The target was the CobW C-terminal domain of YjiA, a zinc chaperone from Escherichia coli. The site lay across a helical face and the neighbouring strands, and the binder was a nanobody.

Target sequence: ISSIVVELDYPVDISEVSRVMENLLLESADKLLRYKGMLWIDGEPNRLLFQGVQRLYSADWDRPWGDEKPHSTMVFIGIQLPEEEIRAAFAG

Starting nanobody: EVQLLESGGGEVQPGGSLRLSCAASGFSFSVAIVSWYRQAPGKQREWVSTIHLFLSPKYAESVKGRFTISRDNAKNTLYLQMSSLRAEDTAVYYCAKLAVFNIGPDDSASEADYWGQGTLVTVKP

Structure prediction before any mutation:
Amino acid sequence: ISSIVVELDYPVDISEVSRVMENLLLESADKLLRYKGMLWIDGEPNRLLFQGVQRLYSADWDRPWGDEKPHSTMVFIGIQLPEEEIRAAFAG
Amino acid sequence: EVQLLESGGGEVQPGGSLRLSCAASGFSFSVAIVSWYRQAPGKQREWVSTIHLFLSPKYAESVKGRFTISRDNAKNTLYLQMSSLRAEDTAVYYCAKLAVFNIGPDDSASEADYWGQGTLVTVKP
């Protein structure tokens, strides 16, 4: 079992995140046990939260950033996850 | 509050086309995961199509190649373009906002937390 944490300190484009997540979920669905994230979405005042257990996931808006310094944190927990591929997919 | 309002239903001949619309409000539409479901007379409600946050749009096998789901985030509107309609497509079509989404080949395990009132599509025999 392995754990991968990805942190980004810039606002992300939801279209780019969606493309990366689609590739990850389709390629690694059988190896990915849990995943979650808090995302700083470009142009959105609120945090986007997502979480999943195996093949089921949910996402919704959370509270606004307000005066907090925005950032993104994502955690992927699974079996023999392709760590280099995952980190490269989110590299700017 | 979350509201979903379907429109565009009507009568159509076999082989015809219709475009359904779902006007959405009360939530951030651009990142929401939204679906179409349908319920034929005397049948249980069935999943038709979902436009996902993280995945490409998904379609029930019975409608693949004939229906296209899309959305216009500027208008907060979900669409279902239906073509090559058949008598078996006759149903009340519902727009739904999903809370839990299935990564697998269909959304049968997905759960909707908000539903529209429905719009009737009738394909004449």

Residues are numbered sequentially along each chain, not by an antibody scheme. All structures and binding changes were computed by a prediction model, not measured.

On the target, the helical side offered I14, S18, M21, E22, L25 and L26, and the strands offered L48, F50 and L56 through W61, beside loop residue R55. At the start, the nanobody's CDR1 lay against target W61, CDR2 covered the helical side, and CDR3 paired its backbone with that of target R55 and Y57.

S56D/N102W, when placed in the starting design, seemed inconsequential for predicted binding. In CDR2, D56 kept the backbone hydrogen bond to target E22 but traded serine's side-chain bond for a close approach of like charges. In CDR3, W102 reached target R55 as well as L56. A cost and a benefit may have cancelled, and the starting design remained the current lead.

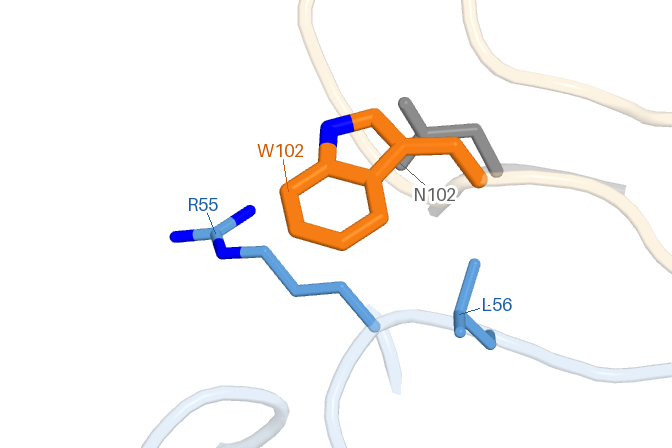
N102W beside target R55 and L56, with the old side chain gray, the new one orange and target residues blue. Only one of the repeated predictions is pictured each time, with dashes for its possible hydrogen bonds; a bond that most other predictions lack is treated as absent in the text.

For F101G, the model predicted greatly improved binding. This CDR3 phenylalanine had rested against target Y57 and S58, whereas glycine kept only the main-chain hydrogen bond with Y57. Binder L53 and L55 both gained contact with that tyrosine, so removing the ring may have let CDR2 settle more comfortably. This candidate became the current lead.

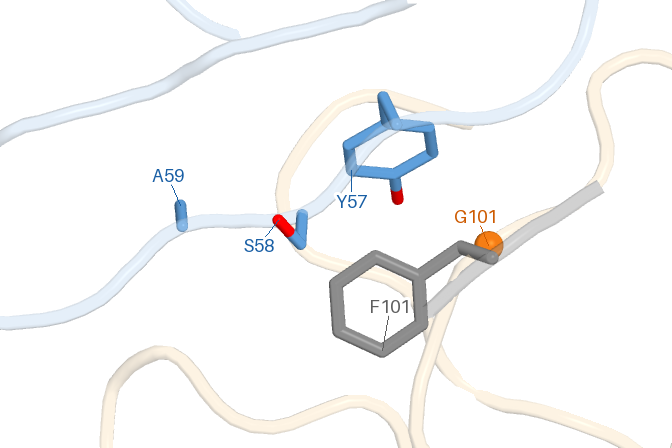
F101G with target Y57, S58 and A59.

The finding for V34M/L55F was that it weakened the modelled interaction. Position 34 in CDR1 had no consistent contact with the target as either residue. In CDR2, F55 stayed on target Y57 but touched L25 in place of E22. These contacts did not reveal which mutation was costly, and neither was kept.

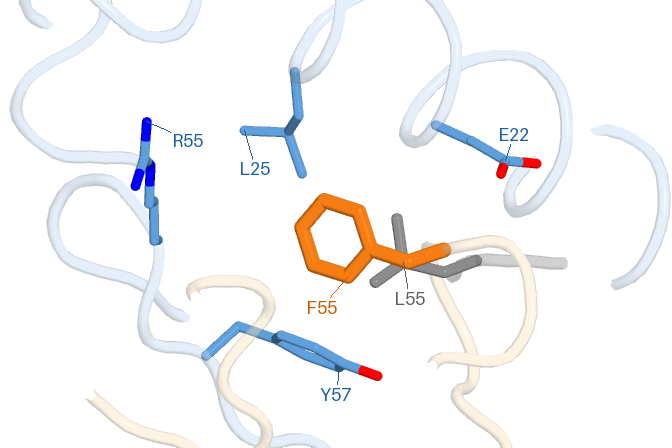
L55F with target E22, L25, R55 and Y57.

F54L/G101W brought a large loss in predicted complex formation. In CDR2, F54 had sat among target S18, M21, L25, F50 and Y57, but the mutant could not be placed reliably on the target. Shrinking that aromatic anchor and returning bulk to binder position 101 were both plausible causes.

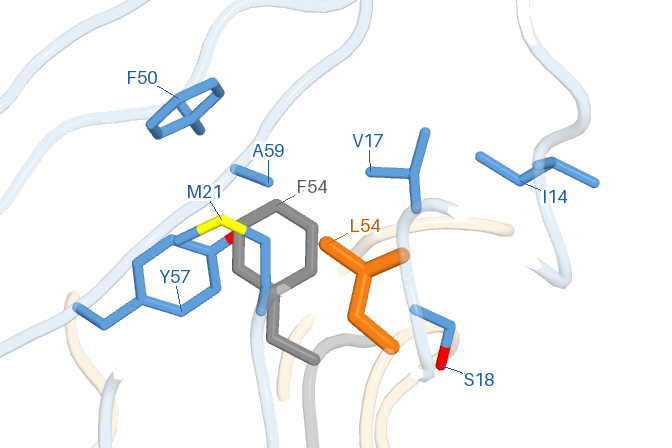
F54L with target I14, V17, S18, M21, F50, Y57 and A59.

Had N102L been adopted, the target would have been held about equally tightly, by prediction. Leucine kept the asparagine's contact with target L56 and added R55, as tryptophan had, while binder L53 left target I14. Extra hydrophobic surface here apparently bought little, and N102 stayed.

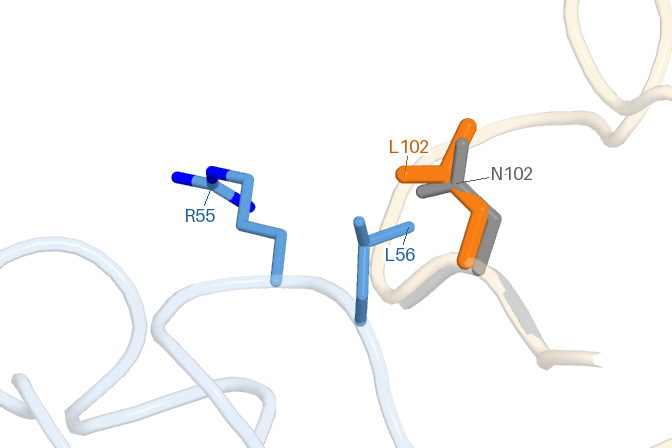
N102L with target R55 and L56.

I103Q, placed in the current lead, appeared unfavorable to computed binding. Glutamine preserved this CDR3 residue's backbone pairing with target R55 and its packing on L25 and R55, and even reached L26. A polar amide is probably a poorer partner for those leucines than isoleucine, since it gives up water without gaining hydrogen bonds from their side chains.

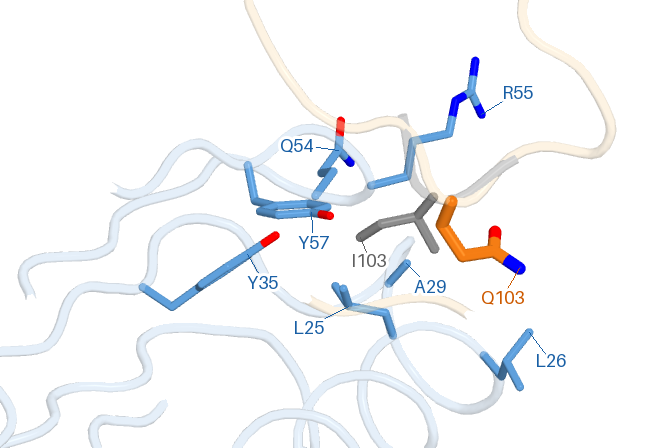
I103Q with nearby target residues including L25, L26, R55 and Y57.

The model's output for F54L/G101F was severely impaired binding. It found no dependable arrangement of the complex, so there were no new contacts to inspect. Restoring binder F101 reversed an earlier large gain, which left the separate cost of losing the F54 ring unknown.

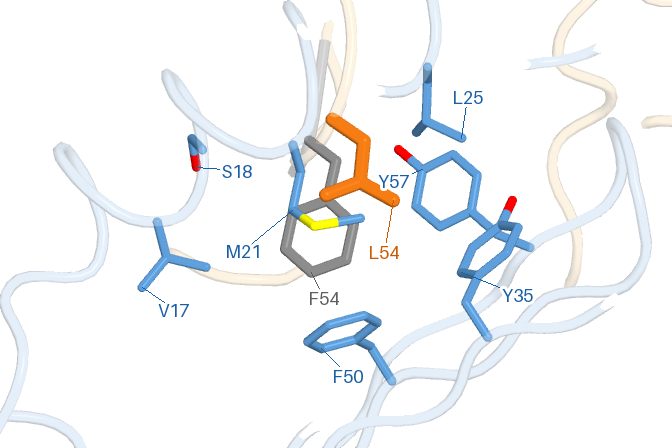
F54L with target V17, S18, M21, L25, Y35, F50 and Y57.

The point to note about S28H was that it strengthened the predicted interaction. In the current lead, this CDR1 serine hydrogen-bonded to target D60. Histidine did the same and also lay against target W61, with no other contact changing. A polar ring seemed well suited to a carboxylate and an indole side by side, and S28H was carried forward.

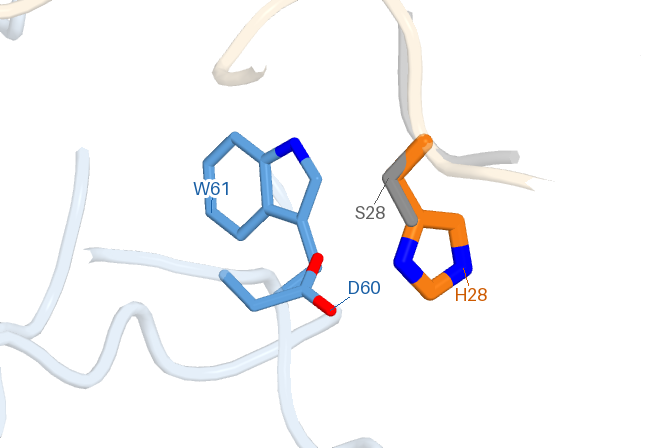
S28H with target D60 and W61.

The consequence of L55D/A99L for modelled complex formation was a loss. Binder L55 had touched target E22, L26 and Y57; aspartate kept only E22, setting one negative charge beside another. In CDR3, L99 merely grazed target Y57 and S58, much as alanine had grazed S58. Repulsion and lost packing at 55 were the likelier explanation, though the mutations were not separated.

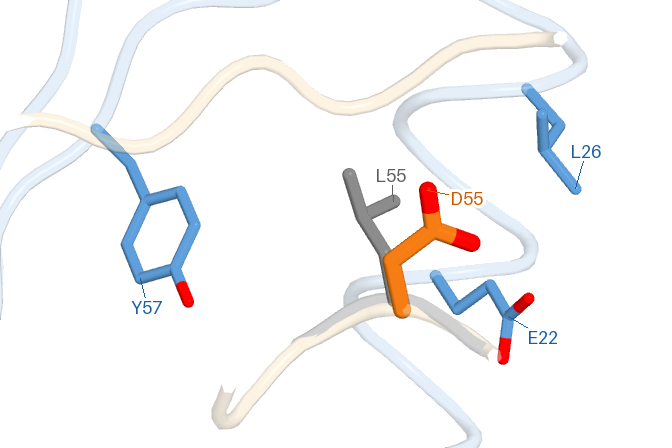
L55D with target E22, L26 and Y57.

With H28Q, the target was expected to be held more weakly. Glutamine still lay against target W61, but its hydrogen bond moved from D60 to the W61 backbone. Binder L53 and F54 also lost backbone bonds to the target. The flexible amide apparently could not reproduce histidine's geometry, and H28 stayed.

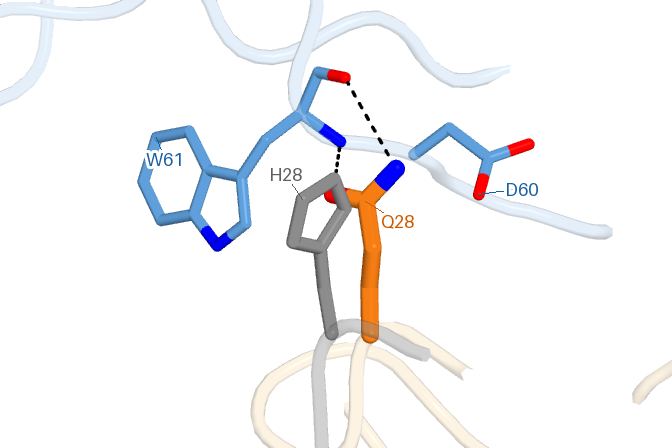
H28Q with target D60 and W61.

In the current lead, H52A/N102Q seemed to make little difference to predicted binding. Alanine removed the hydrogen bond from CDR2's H52 to target Y57, while binder Q102 rested on target L56 as asparagine had. The H52 bond therefore looked dispensable, unless other shifts had compensated for it. Neither mutation was kept.

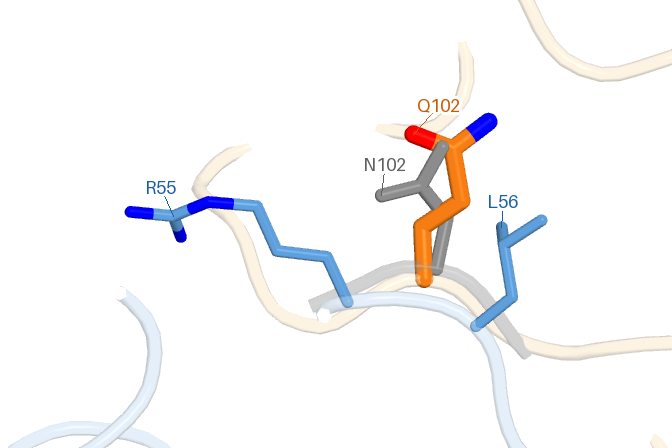
N102Q with target R55 and L56.

For H28L/L53M, the prediction was strongly impaired binding. Binder L28 retained contact with target W61 but could not hydrogen-bond to D60, and nearby binder S30 lost its bond to W61. In CDR2, M53 gained packing against target I14 and L48 but gave up the backbone bond to Y57. The lost polar contacts may have outweighed the new packing, with each mutation's share unresolved.

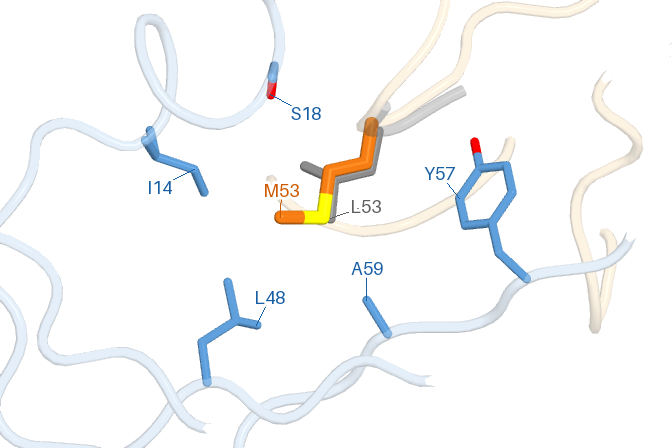
L53M with target I14, S18, L48, Y57 and A59.

What stood out about G101V was that it greatly weakened the computed interaction. Valine kept the main-chain bond with target Y57 and added side-chain contact there, and binder K97 gained a salt bridge to target D60. However, binder H28 and S30 lost their hydrogen bonds to target D60 and W61. Even a modest side chain at 101 seemed to change how the nanobody sat along the strand.

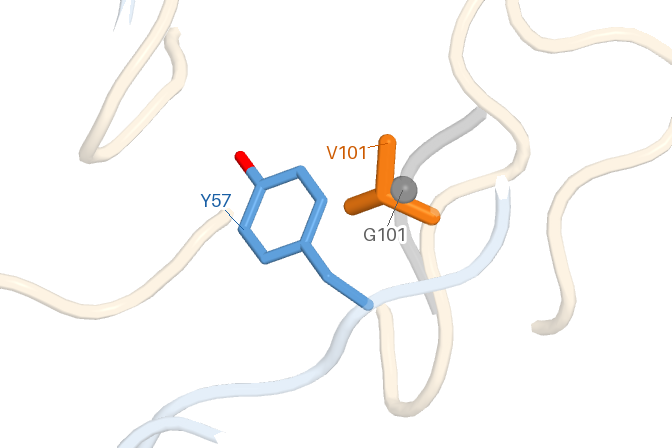
G101V with target Y57.

H52G/A99P produced a gain in predicted complex formation. G52 gave up the hydrogen bond to target Y57, and P99 only brushed target S58, like the alanine before it. CDR2 shifted: L53 gained target L48, while F54 left target L25 and exchanged its backbone bond with E22 for one with S18. Direct contacts did not explain the gain, although glycine may have freed CDR2, or proline stiffened CDR3. Both mutations entered the current lead, with neither individually credited.

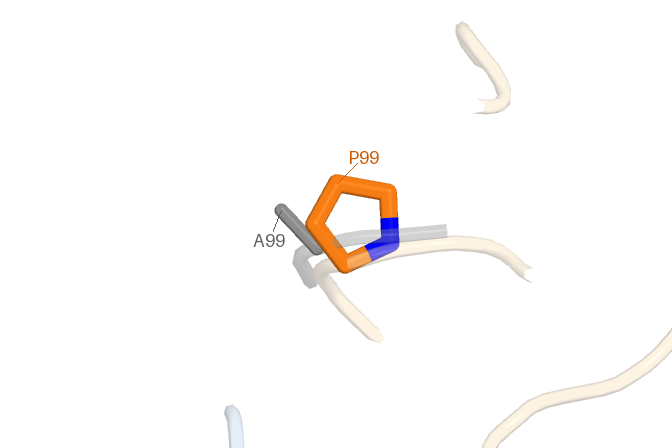
A99P, with no target residue close enough to be drawn.

Had I103V been adopted, the modelled hold on the target would have stayed about the same. Valine no longer packed against target R55 but kept the backbone pairing with it, and still covered L25, L26 and Y57. A smaller branched hydrophobe apparently sufficed where glutamine had not. The current lead retained I103.

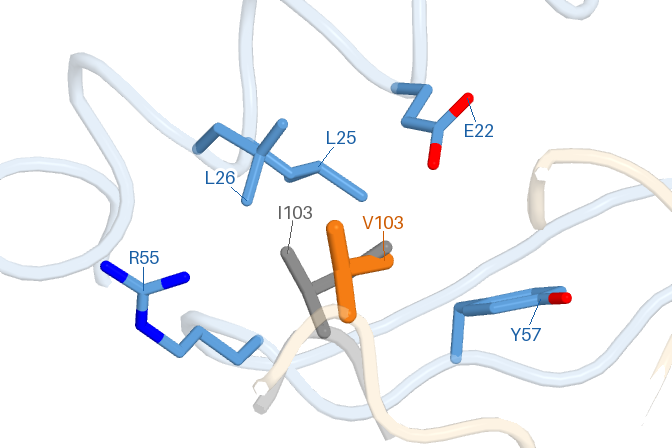
I103V with target E22, L25, L26, R55 and Y57.

H28S/K58Q looked unfavorable to predicted binding when introduced into the current lead. Serine kept the hydrogen bond to target D60 but lost the contact with W61. Binder position 58, in CDR2, made no lasting contact before or after. The result agreed with the earlier benefit of S28H, though an indirect effect of removing the lysine remained possible.

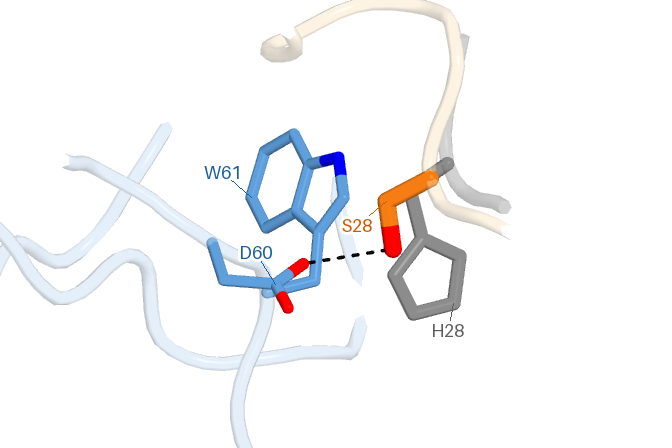
H28S with target D60 and W61.

Modelling F54S returned drastically impaired binding. The phenylalanine had nestled among target S18, M21, F50 and Y57, and with serine no trustworthy docked structure emerged. This candidate isolated position 54, suggesting that a small polar side chain could not stand in for the ring in that largely hydrophobic hollow.

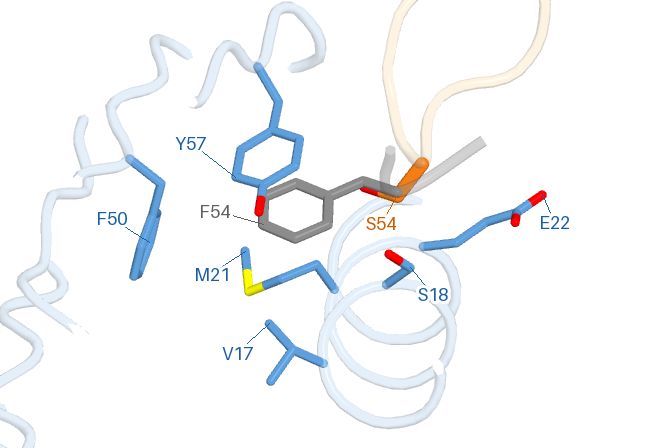
F54S with target V17, S18, M21, E22, F50 and Y57.

The main observation on G101I was that it sharply weakened the predicted interaction. Like valine, isoleucine kept the backbone bond and touched target Y57, but binder I33 came off that tyrosine and binder V100 came off target L56. Packing gained at 101 again seemed to come at the expense of the surrounding fit.

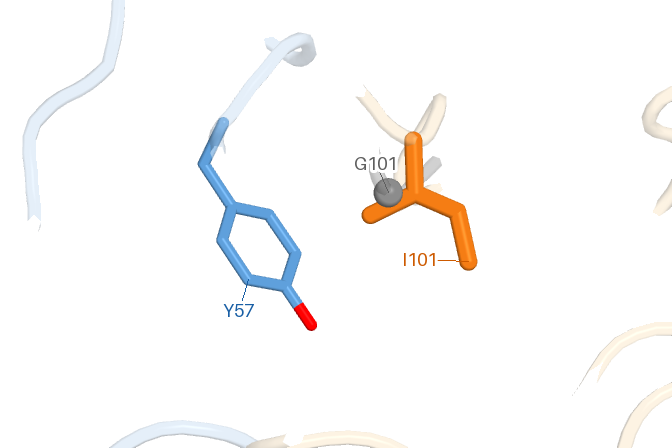
G101I with target Y57.

For computed complex formation, H28I meant a loss. Isoleucine still lay against target W61 but had no side-chain donor for D60, and binder L53 lost contact with target L48. Hydrophobic contact alone appeared insufficient at position 28, so histidine was retained.

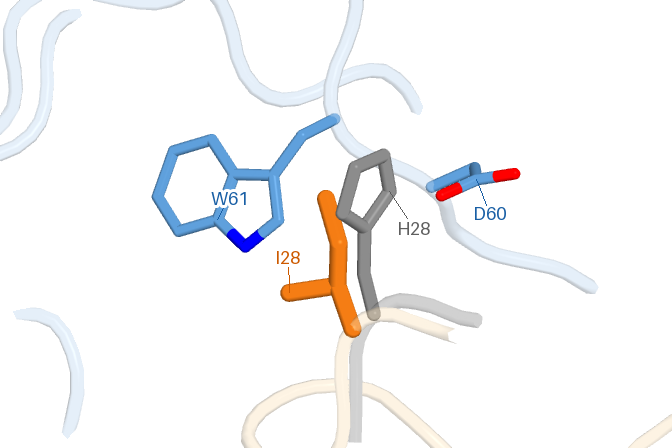
H28I with target D60 and W61.

The best design overall carried S28H/H52G/A99P/F101G. It was predicted to bind far better than the starting nanobody, and its interface was modelled with confidence.

Final sequence: EVQLLESGGGEVQPGGSLRLSCAASGFHFSVAIVSWYRQAPGKQREWVSTIGLFLSPKYAESVKGRFTISRDNAKNTLYLQMSSLRAEDTAVYYCAKLPVGNIGPDDSASEADYWGQGTLVTVKP

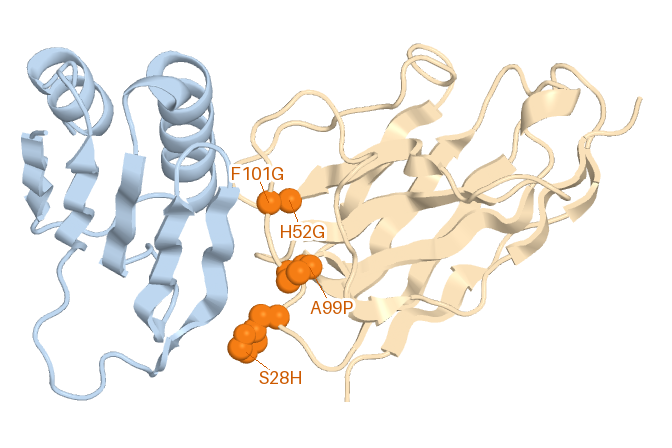
The whole final complex, with the target pale blue, the binder pale orange and the side chains that differ from the start as orange spheres.

The predictions favored a binder with an aromatic anchor at 54, seated against target M21, F50 and Y57, and glycine at 101, pairing with the Y57 backbone without a side chain in the way. At 28 they favored histidine, the only residue tried that both bonded to target D60 and lay against W61. At 103, isoleucine or valine suited target L25 and L26. Binder L53 and L55 supplied further packing, and S56 hydrogen-bonded to target E22. Binder G52 and P99 helped as a pair despite little direct contact, while position 102 appeared tolerant.

The predictions disfavored branched or bulky side chains at binder position 101, serine at 54, a polar amide at 103 and, less certainly, an acid at 55 facing target E22. Added contacts often brought no benefit, and the largest predicted gain came from removing a side chain.